# Tuning an antibody Fv against a histidine phosphotransferase

The target is a histidine phosphotransferase from Sphingobacteriaceae, or possibly one domain of it.

Target sequence: MREKDVTIDLSYLQDLASDNKDFMVEMIDVFLLQTPNYLAVLEEGVVSKNFKTIADASHKIKPTLTFMGVASAKETITEMESWARKEENYEGILNDFNSLKEVFKTIYVKLEEKKSEFLAND

Starting Fv: VH: QVQLVQSGAEVKKPGASVKVSCKASGYTFTGYAMHWVRQAPGQGLEWIGYINPKSGRTYYNQKFKNRVTMTRDTSTSTAYMELSRLRSEDTAVYYCARAVFLFRRLVLILDIWGQGTTLTVSS VL: DIQMTQSPSSLSASVGDRVTITCKASQSLEFLGNQLLNWYQQKPGKAPKLLIYAASILDSGVPSRFSGSGSGTDFTLTISPVQAEDFATYYCQQTYDAPLTFGAGTKLELK

Here is the predicted structure of the unmutated complex.
């Protein structure tokens, strides 16, 4: 997955929020604050080759990707979780993790942009 | 006063299609996603998917993705679900349900349900 | 997909009894400190009705004899004391990830 292929689709979150801009901003802020923590735990799991930690951290990140509408990243994290629960394919997990790290850099930038759009005075 | 009223029972042969309607009243139709859930005789509940009636955006359970189409008509506050290439195992009661997202708990609930539409698929 | 396992599949009780129904998810339903688990009641020939959301919070108008508890993968619905109108089928439902999945149901019957 490449940085230019990252698509954020907030329509699911907007569906949940019933056009409440304050809720959209609040949810974006929660995700921007919490996701780096989950990724740090996932990274610890990958570095230590701890399949249980990889699986549990991948599971915790998944709703964030659903809410933010990042379908390709959700597919990647789901694949990582599946392999980790079966305790197989560490090389695939490592490759997916390295790809996700780059994708999340783009997600953070795009979410800050969307937040600014919701806060704009028009 | 909030109410979802569904179309009547249907009997179909395998290979046919069915289109079920769900008319909303007593609330702003475009303000809430409409979910569809089915229940085979003597069985539990199975989620089919949802439509956002404002945008028309849909999300389908992968099990049904090539056979289900959800649409709506905002001028009549009516949601529709069409299921094609029917099989005998599609025999079920089909419900529409209004979804509410409770943002303090981050949980989705189905708070108002239609009365159900019975579909029988038999040769 | 997240599988939801309810037990028992059915049980018999008398009015006045305490009844416990369990629901186990194949994966944790905890997100940001919230339990993304609901309970529904369904009477024969009727649509389901929401009872409890977020594992433990009663929907408006639901009697206090219903209670929910649990976290992560293990959840419990308790009815105490059982009343005549409580004989029905009960479903847990997760809203953590699509597809939204329900337990197979627990039928509560009059003894």
């Amino acid at each position: 997955m490449r940085e230019k292929d990252v698509t954020i689709d907030l329509s699911y979150l907007q569906d949940l929020a019933s056009d409440n801009k304050d809720f959209m901003v609040e949810m974006i802020d929660v995700f921007l604050l919490q996701t780096p923590n989950y990724l740090a735990v996932l990274e610890e799991g990958v570095v230590s080759k701890n399949f249980k930690t990889i699986a549990d951290a991948s599971h915790k990140i998944k709703p964030t990707l659903t809410f933010m509408g990042v379908a390709s990243a959700k597919e990647t994290i789901t694949e990582m979780e599946s392999w980790a629960r079966k305790e197989e394919n560490y090389e695939g997990i490592l490759n997916d993790f390295n790809s996700l790290k780059e994708v999340f850099k783009t997600i953070y930038v795009k979410l800050e942009e969307k937040k600014s759009e919701f806060l704009a005075n028009d | 006063q909030v109410q979802l009223v569904q179309s009547g029972a249907e009997v179909k042969k395998p290979g046919a299609s069915v289109k079920v309607s769900c008319k909303a009243s007593g609330y702003t139709f475009t303000g809430y996603a409409m979910h569809w859930v089915r229940q085979a005789p003597g069985q539990g509940l199975e989620w089919i998917g949802y439509i956002n009636p404002k945008s028309g955006r849909t999300y389908y359970n992968q099990k049904f993705k090539n056979r289900v189409t959800m649409t709506r008509d905002t001028s009549t506050s009516t949601a529709y679900m069409e299921l094609s290439r029917l099989r005998s195992e599609d025999t079920a009661v089909y419900y529409c349900a209004r979804a509410v997202f409770l943002f303090r708990r981050l949980v989705l609930i189905l708070d108002i349900w239609g009365q159900g539409t019975t579909l029988t698929v038999s040769s | 997909d997240i599988q939801m396992t309810q037990s028992p599949s059915s049980l018999s009780a008398s009015v006045g009894d305490r009844v416990t129904i369990t629901c186990k998810a194949s994966q944790s339903l905890e997100f940001l400190g919230n339990q993304l688990l609901n309970w529904y009641q369904q009477k024969p020939g009727k649509a389901p009705k929401l009872l409890i959301y977020a594992a433990s919070i009663l929907d408006s108008g639901v009697p206090s004899r219903f209670s929910g508890s649990g976290s992560g993968t293990d959840f419990t619905l308790t009815i105490s004391p059982v009343q005549a109108e409580d004989f029905a089928t009960y479903y847990c439902q997760q809203t953590y990830d699509a597809p939204l999945t329900f337990g197979a149901g627990t039928k509560l019957e009059l003894k």

The site is mostly helical. It includes an acidic and polar stretch around D15, D19 and N20, hydrophobic residues such as L16, F23, M27 and F67, and a basic region around H59, K62 and K74.

All structures here are computed rather than measured, so read every effect on binding as a prediction. Binder residues are labelled VH or VL, and unlabelled residues belong to the target. Numbering runs sequentially along each chain and follows no antibody scheme. The starting Fv is the first running best.

## 1. VH F103->Q / VL L32->Y

This pair is predicted to be neutral and is not kept. VH Q103, in CDR-H3, rests on F23 as the phenylalanine does, and VL Y32, in CDR-L1, takes over the leucine's contacts with V30, Q34 and Y38. VL Q27 adds a hydrogen bond to K62, without evident benefit.

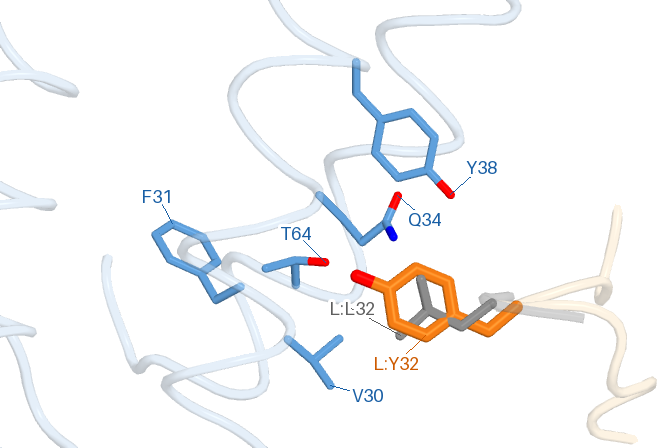
VL L32->Y beside target V30, F31, Q34 and Y38, with the old side chain gray, the new one orange and target residues blue. The close-ups each come from a single predicted structure, whose polar contacts are dashed; the text goes by what most predictions agree on, which may be fewer bonds.

## 2. VH Y59->R / VH F103->W

Predicted affinity holds level, and the running best stays. In CDR-H2, VH Y59 only grazes K74, whereas arginine hydrogen-bonds to S11 and lies against Y12. VH W103 reaches E26 as well as F23. Added contacts do not automatically improve a design.

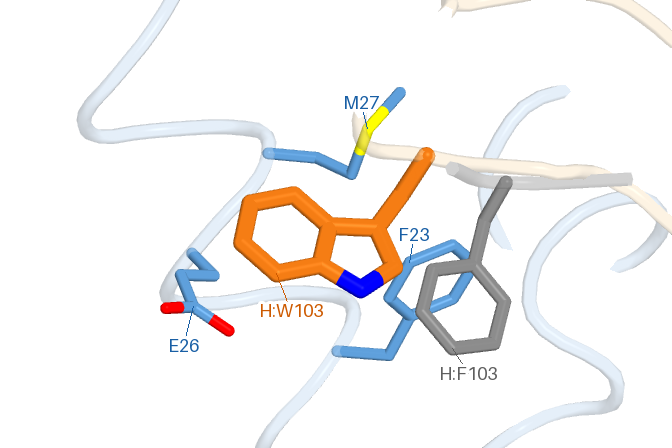
VH F103->W with target F23, E26 and M27.

## 3. VH Y50->V / VL D97->Y

The variant comes out behind in the prediction and is dropped. In the running best, VH Y50 in CDR-H2 leans on Y12, and VL D97 in CDR-L3 forms salt bridges with K62 and K74. The variant has no reliable model, so lost packing and lost charge are only plausible causes.

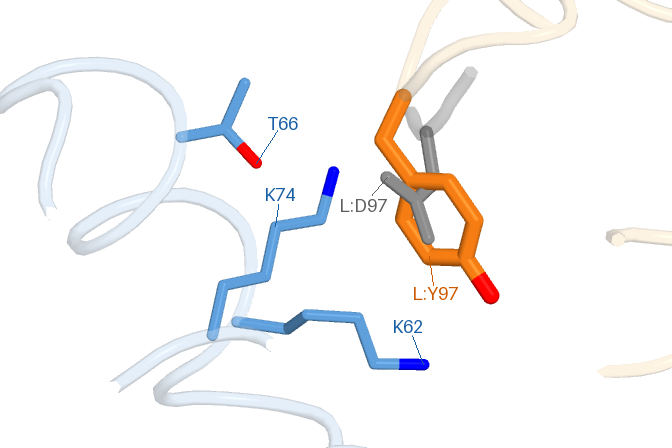
VL D97->Y laid onto the earlier design's pose, near target K62, T66 and K74.

## 4. VH R57->Q / VH F101->V / VL D97->Q

Predicted affinity falls. VH R57, in CDR-H2, ordinarily pairs with D15 and hydrogen-bonds to S11, while VH F101, in CDR-H3, sits against L16, F23 and F67. The glutamines remove complementary charges and valine offers less hydrophobic surface, but the new binding geometry is uncertain and no single mutation can be blamed.

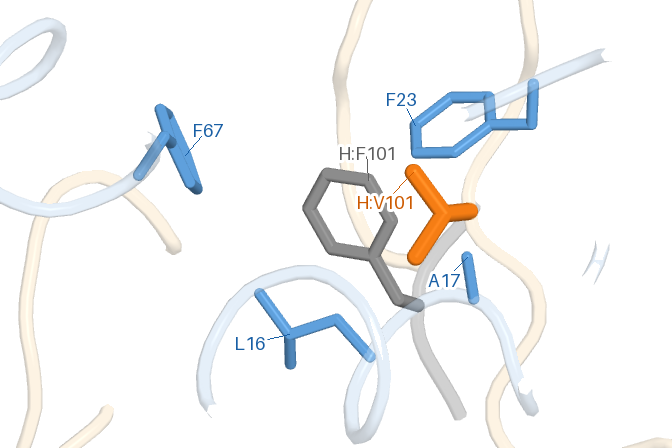
VH F101->V among target L16, A17, F23 and F67.

## 5. VH R57->E / VH F101->L / VL Y96->W

This combination is predicted to be deleterious. Beforehand, VL Y96 in CDR-L3 hydrogen-bonds to H59 and covers P63. The variant cannot be placed with confidence, though glutamate might repel D15, leucine might fill the hydrophobic patch less fully, and tryptophan lacks the tyrosine hydroxyl.

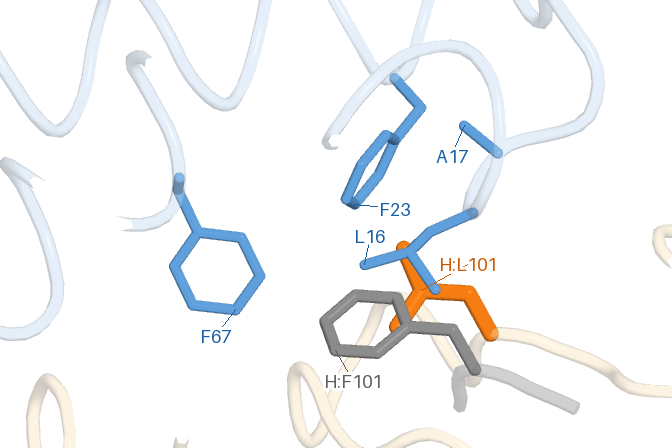
VH F101->L among target L16, A17, F23 and F67.

## 6. VL S28->F

The mutation is neutral in the prediction and is not carried forward. This CDR-L1 position hydrogen-bonds to H59 through its backbone, so the bond survives the swap. The new ring also touches H59, apparently to little effect.

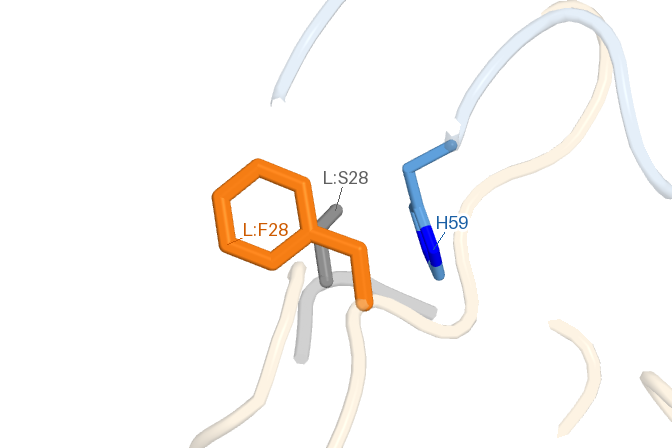
VL S28->F next to target H59.

## 7. VH F103->I / VL Y96->Q

Predicted affinity is about the same. VH I103 keeps the F23 contact and adds E26, while VL Q96 stays on P63 but loses the hydrogen bonds and packing with H59. Those interactions seem dispensable here, unless the mutations offset each other.

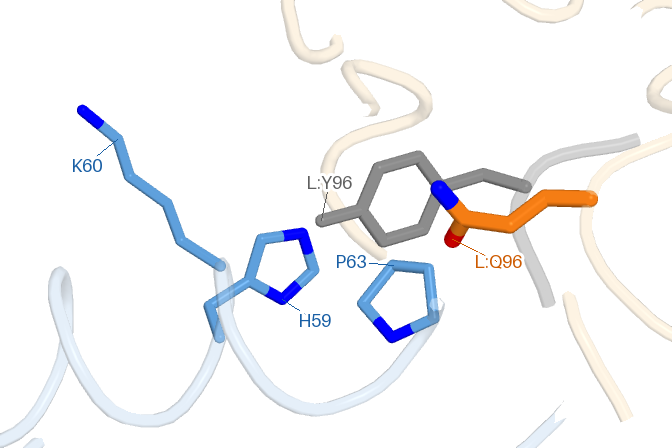
VL Y96->Q with target H59, K60 and P63.

## 8. VH G31->S / VL Y96->V / VL D97->Q

The prediction puts this variant behind, leaving the starting Fv as the running best. VH G31, in CDR-H1, originally offers a backbone hydrogen bond to S18, and the new contacts are unresolved. Since step 7 tolerates a replacement for VL Y96, the lost charge of VL D97 is a reasonable suspect, though serine or valine could also contribute.

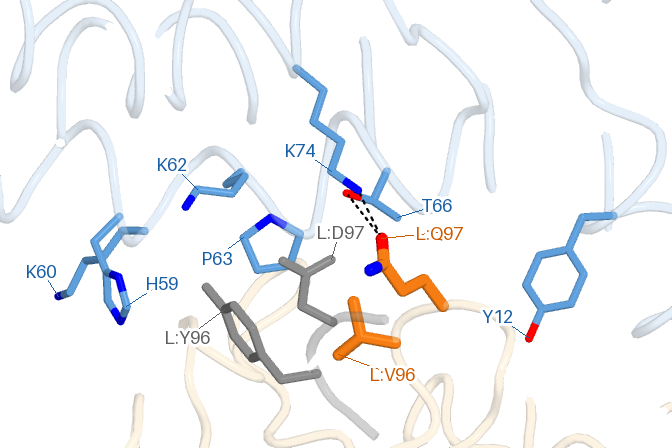
VL Y96->V / VL D97->Q near target H59, K62, P63 and K74.

## 9. VH Y50->F / VH F101->M

Predicted affinity rises, and this variant becomes the running best. Lacking the hydroxyl, VH F50 lies against D15 and L16 as well as Y12. VH M101 keeps L16 and F23 but gives up F67. Meanwhile, the unchanged VH Y59 gains hydrogen bonds to D15 and the backbone of S11. A closer fit of CDR-H2 may explain the gain, although neither mutation is tested alone.

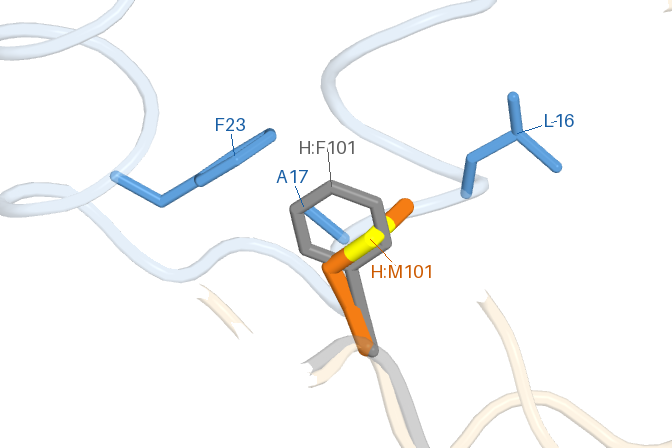
VH F101->M near target L16, A17 and F23, with the old binder laid onto the new pose.

## 10. VH L106->Y / VL F31->E

Together these mutations are predicted to be deleterious. In the running best, VH L106 in CDR-H3 meets F23 and M27, and VL F31 in CDR-L1 meets F67. No dependable pose emerges, but a carboxylate is generally a poor partner for such nonpolar surface, and tyrosine may be too bulky for the leucine's place.

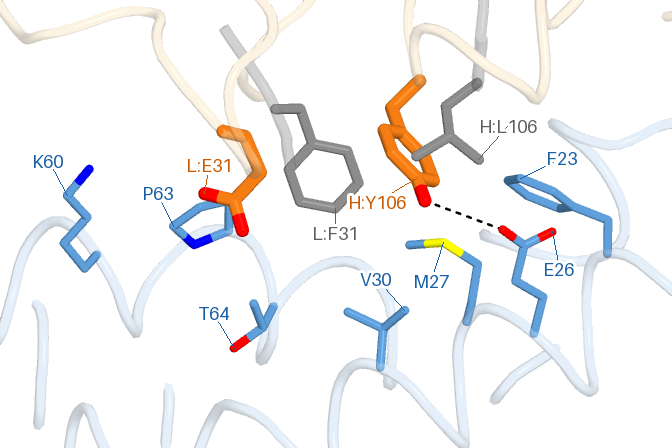
VH L106->Y / VL F31->E with target F23, M27, V30, P63 and T64.

## 11. VH R57->Y / VL D97->T / VL A98->I

Predicted affinity falls sharply, so the step 9 design stands. Tyrosine cannot reproduce the salt bridge from VH R57 to D15. In this running best, VL D97 only brushes T66, as VL A98 does Y12, so broken lysine pairings are not a ready explanation. Without a trustworthy model of the variant, the size of the drop remains unexplained.

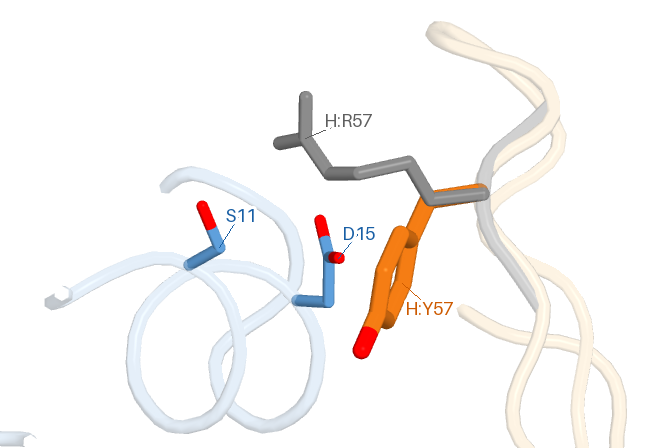
VH R57->Y laid onto the earlier design's pose, beside target S11 and D15.

## 12. VH A33->L / VH M101->F / VL Q27->S

This variant comes out far ahead in the prediction, and all its mutations are carried forward. In CDR-H1, VH L33 trades the alanine's backbone hydrogen bond to S18 for packing against D15 and L16. The restored VH F101 reaches F67 again. VL S27, in CDR-L1, touches H59, whereas the glutamine has no stable contact in the step 9 design.

Elsewhere, salt bridges return between VH K54 and D19 and between VL D97 and K62. VH F50 lets go of D15 and L16, and VH N52 loses a hydrogen bond to D19. Fuller hydrophobic packing around L16 is a plausible reason for the gain, but the credit belongs to the set.

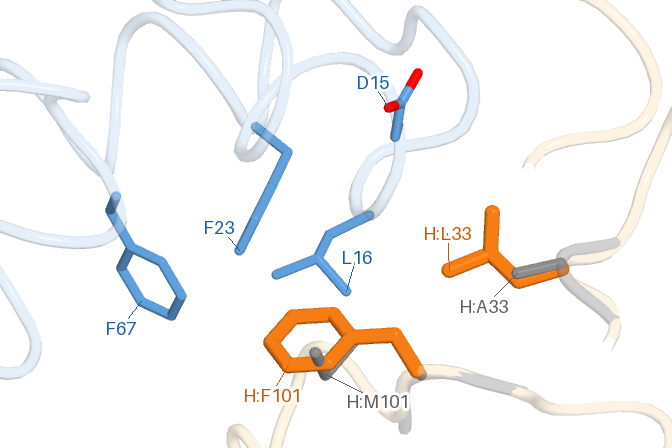
VH A33->L / VH M101->F with target D15, L16, F23 and F67, the old binder laid onto the new pose.

## 13. VH F103->Q

The mutation is predicted to be beneficial and joins the running best. Phenylalanine lies against A17, N20 and F23. Glutamine keeps the F23 contact while hydrogen-bonding to N20 and the backbone of A17, which suggests that an amide suits this partly polar spot. The same mutation makes no such bonds in step 1, so its value probably depends on the surrounding design.

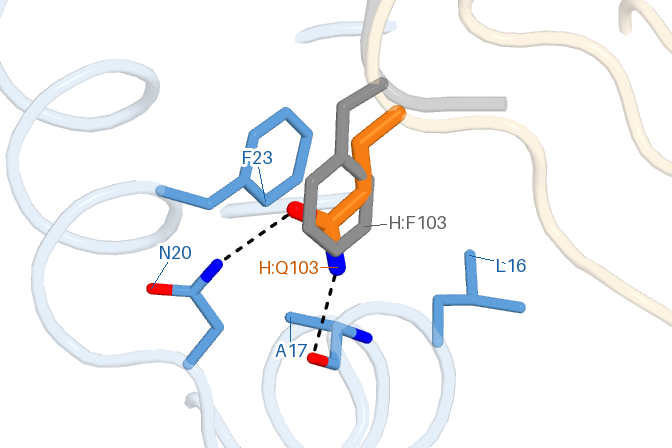
VH F103->Q with target L16, A17, N20 and F23.

## 14. VH F50->Y / VL S27->Q / VL L100->W

Predicted affinity falls, and the mutations are set aside. VH Y50 keeps Y12 and adds a hydrogen bond to D15, while VH Y59 loses its own. VL Q27 touches R85 as well as H59, and VL W100 in CDR-L3 reaches Y12, where leucine makes no lasting contact. These changes are mostly gains and do not clearly explain the result.

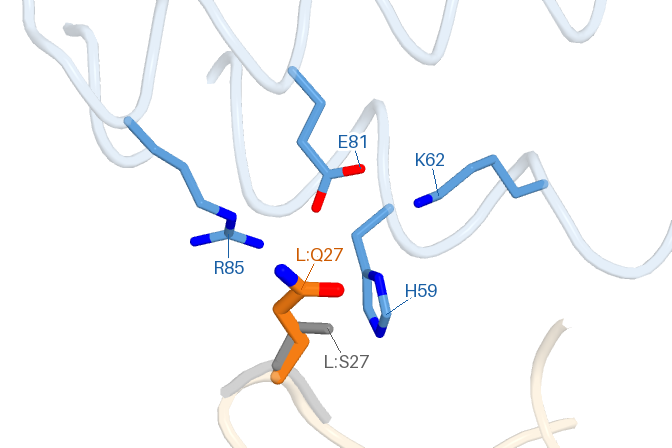
VL S27->Q near target H59, K62, E81 and R85.

## 15. VL S28->Y / VL Y96->Q / VL D97->E

The variant comes out far behind in the prediction. VL Y28 keeps the backbone bond to H59 and adds packing, but VL Q96 and VL S27 lose hold of that histidine. VL E97 pairs with K74 but no longer K62, and the salt bridge from VH K54 to D19 disappears. Similar mutations at VL 28 and VL 96 appear in the neutral steps 6 and 7, so the longer acid may be at fault, though the background differs.

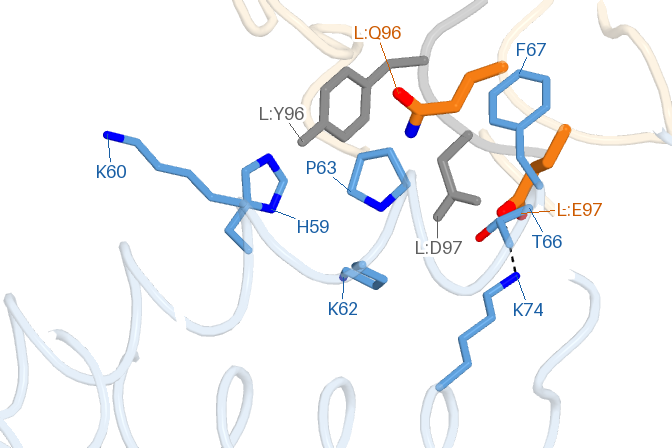
VL Y96->Q / VL D97->E with target H59, K62, P63 and K74.

## The overall best design

The step 13 design is the overall best, far ahead of the start in the prediction and with a confidently modelled interface. Its net mutations are VH A33->L / VH Y50->F / VH F103->Q / VL Q27->S.

Final Fv: VH: QVQLVQSGAEVKKPGASVKVSCKASGYTFTGYLMHWVRQAPGQGLEWIGFINPKSGRTYYNQKFKNRVTMTRDTSTSTAYMELSRLRSEDTAVYYCARAVFLQRRLVLILDIWGQGTTLTVSS VL: DIQMTQSPSSLSASVGDRVTITCKASSSLEFLGNQLLNWYQQKPGKAPKLLIYAASILDSGVPSRFSGSGSGTDFTLTISPVQAEDFATYYCQQTYDAPLTFGAGTKLELK

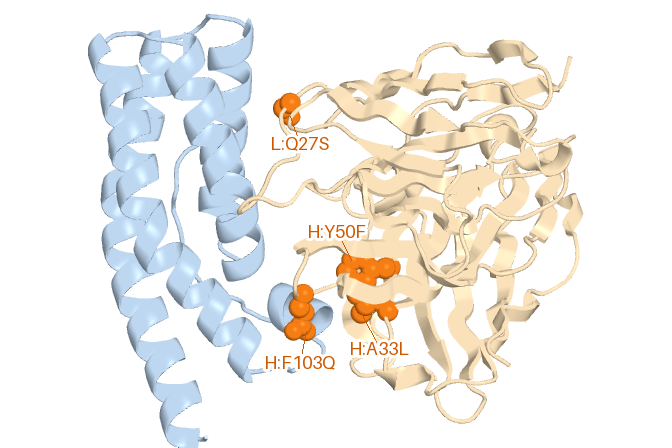
The final complex, with the target pale blue, the binder pale orange and side chains that differ from the start as orange spheres.

## What this target wants from a binder

The predictions favor nonpolar side chains over the hydrophobic surface: VH F101 on L16 and F23, VH L106 on F23 and M27, and VL F31 on P63 and F67. They also favor VH L33 against D15, VH F50 against Y12 and a small VL S27 beside H59, though only as parts of combinations. The one benefit isolated to a single mutation is VH Q103, whose amide can reach A17 and N20.

Around that surface, the predictions favor complementary charge and hydrogen bonding. VH R57 pairs with D15, supported by VH N52 and VH Y59, while VH K54 pairs with D19 and VL D97 with K62 and K74. VL S28 and VL Y96 hold H59 but appear more tolerant, at least in the starting design.

Every variant that replaces VH R57 or VL D97 is predicted to bind less well, always alongside other mutations. With that same caveat, the predictions argue against valine or leucine at VH 101, a charge at VL 31 and tyrosine at VH 106.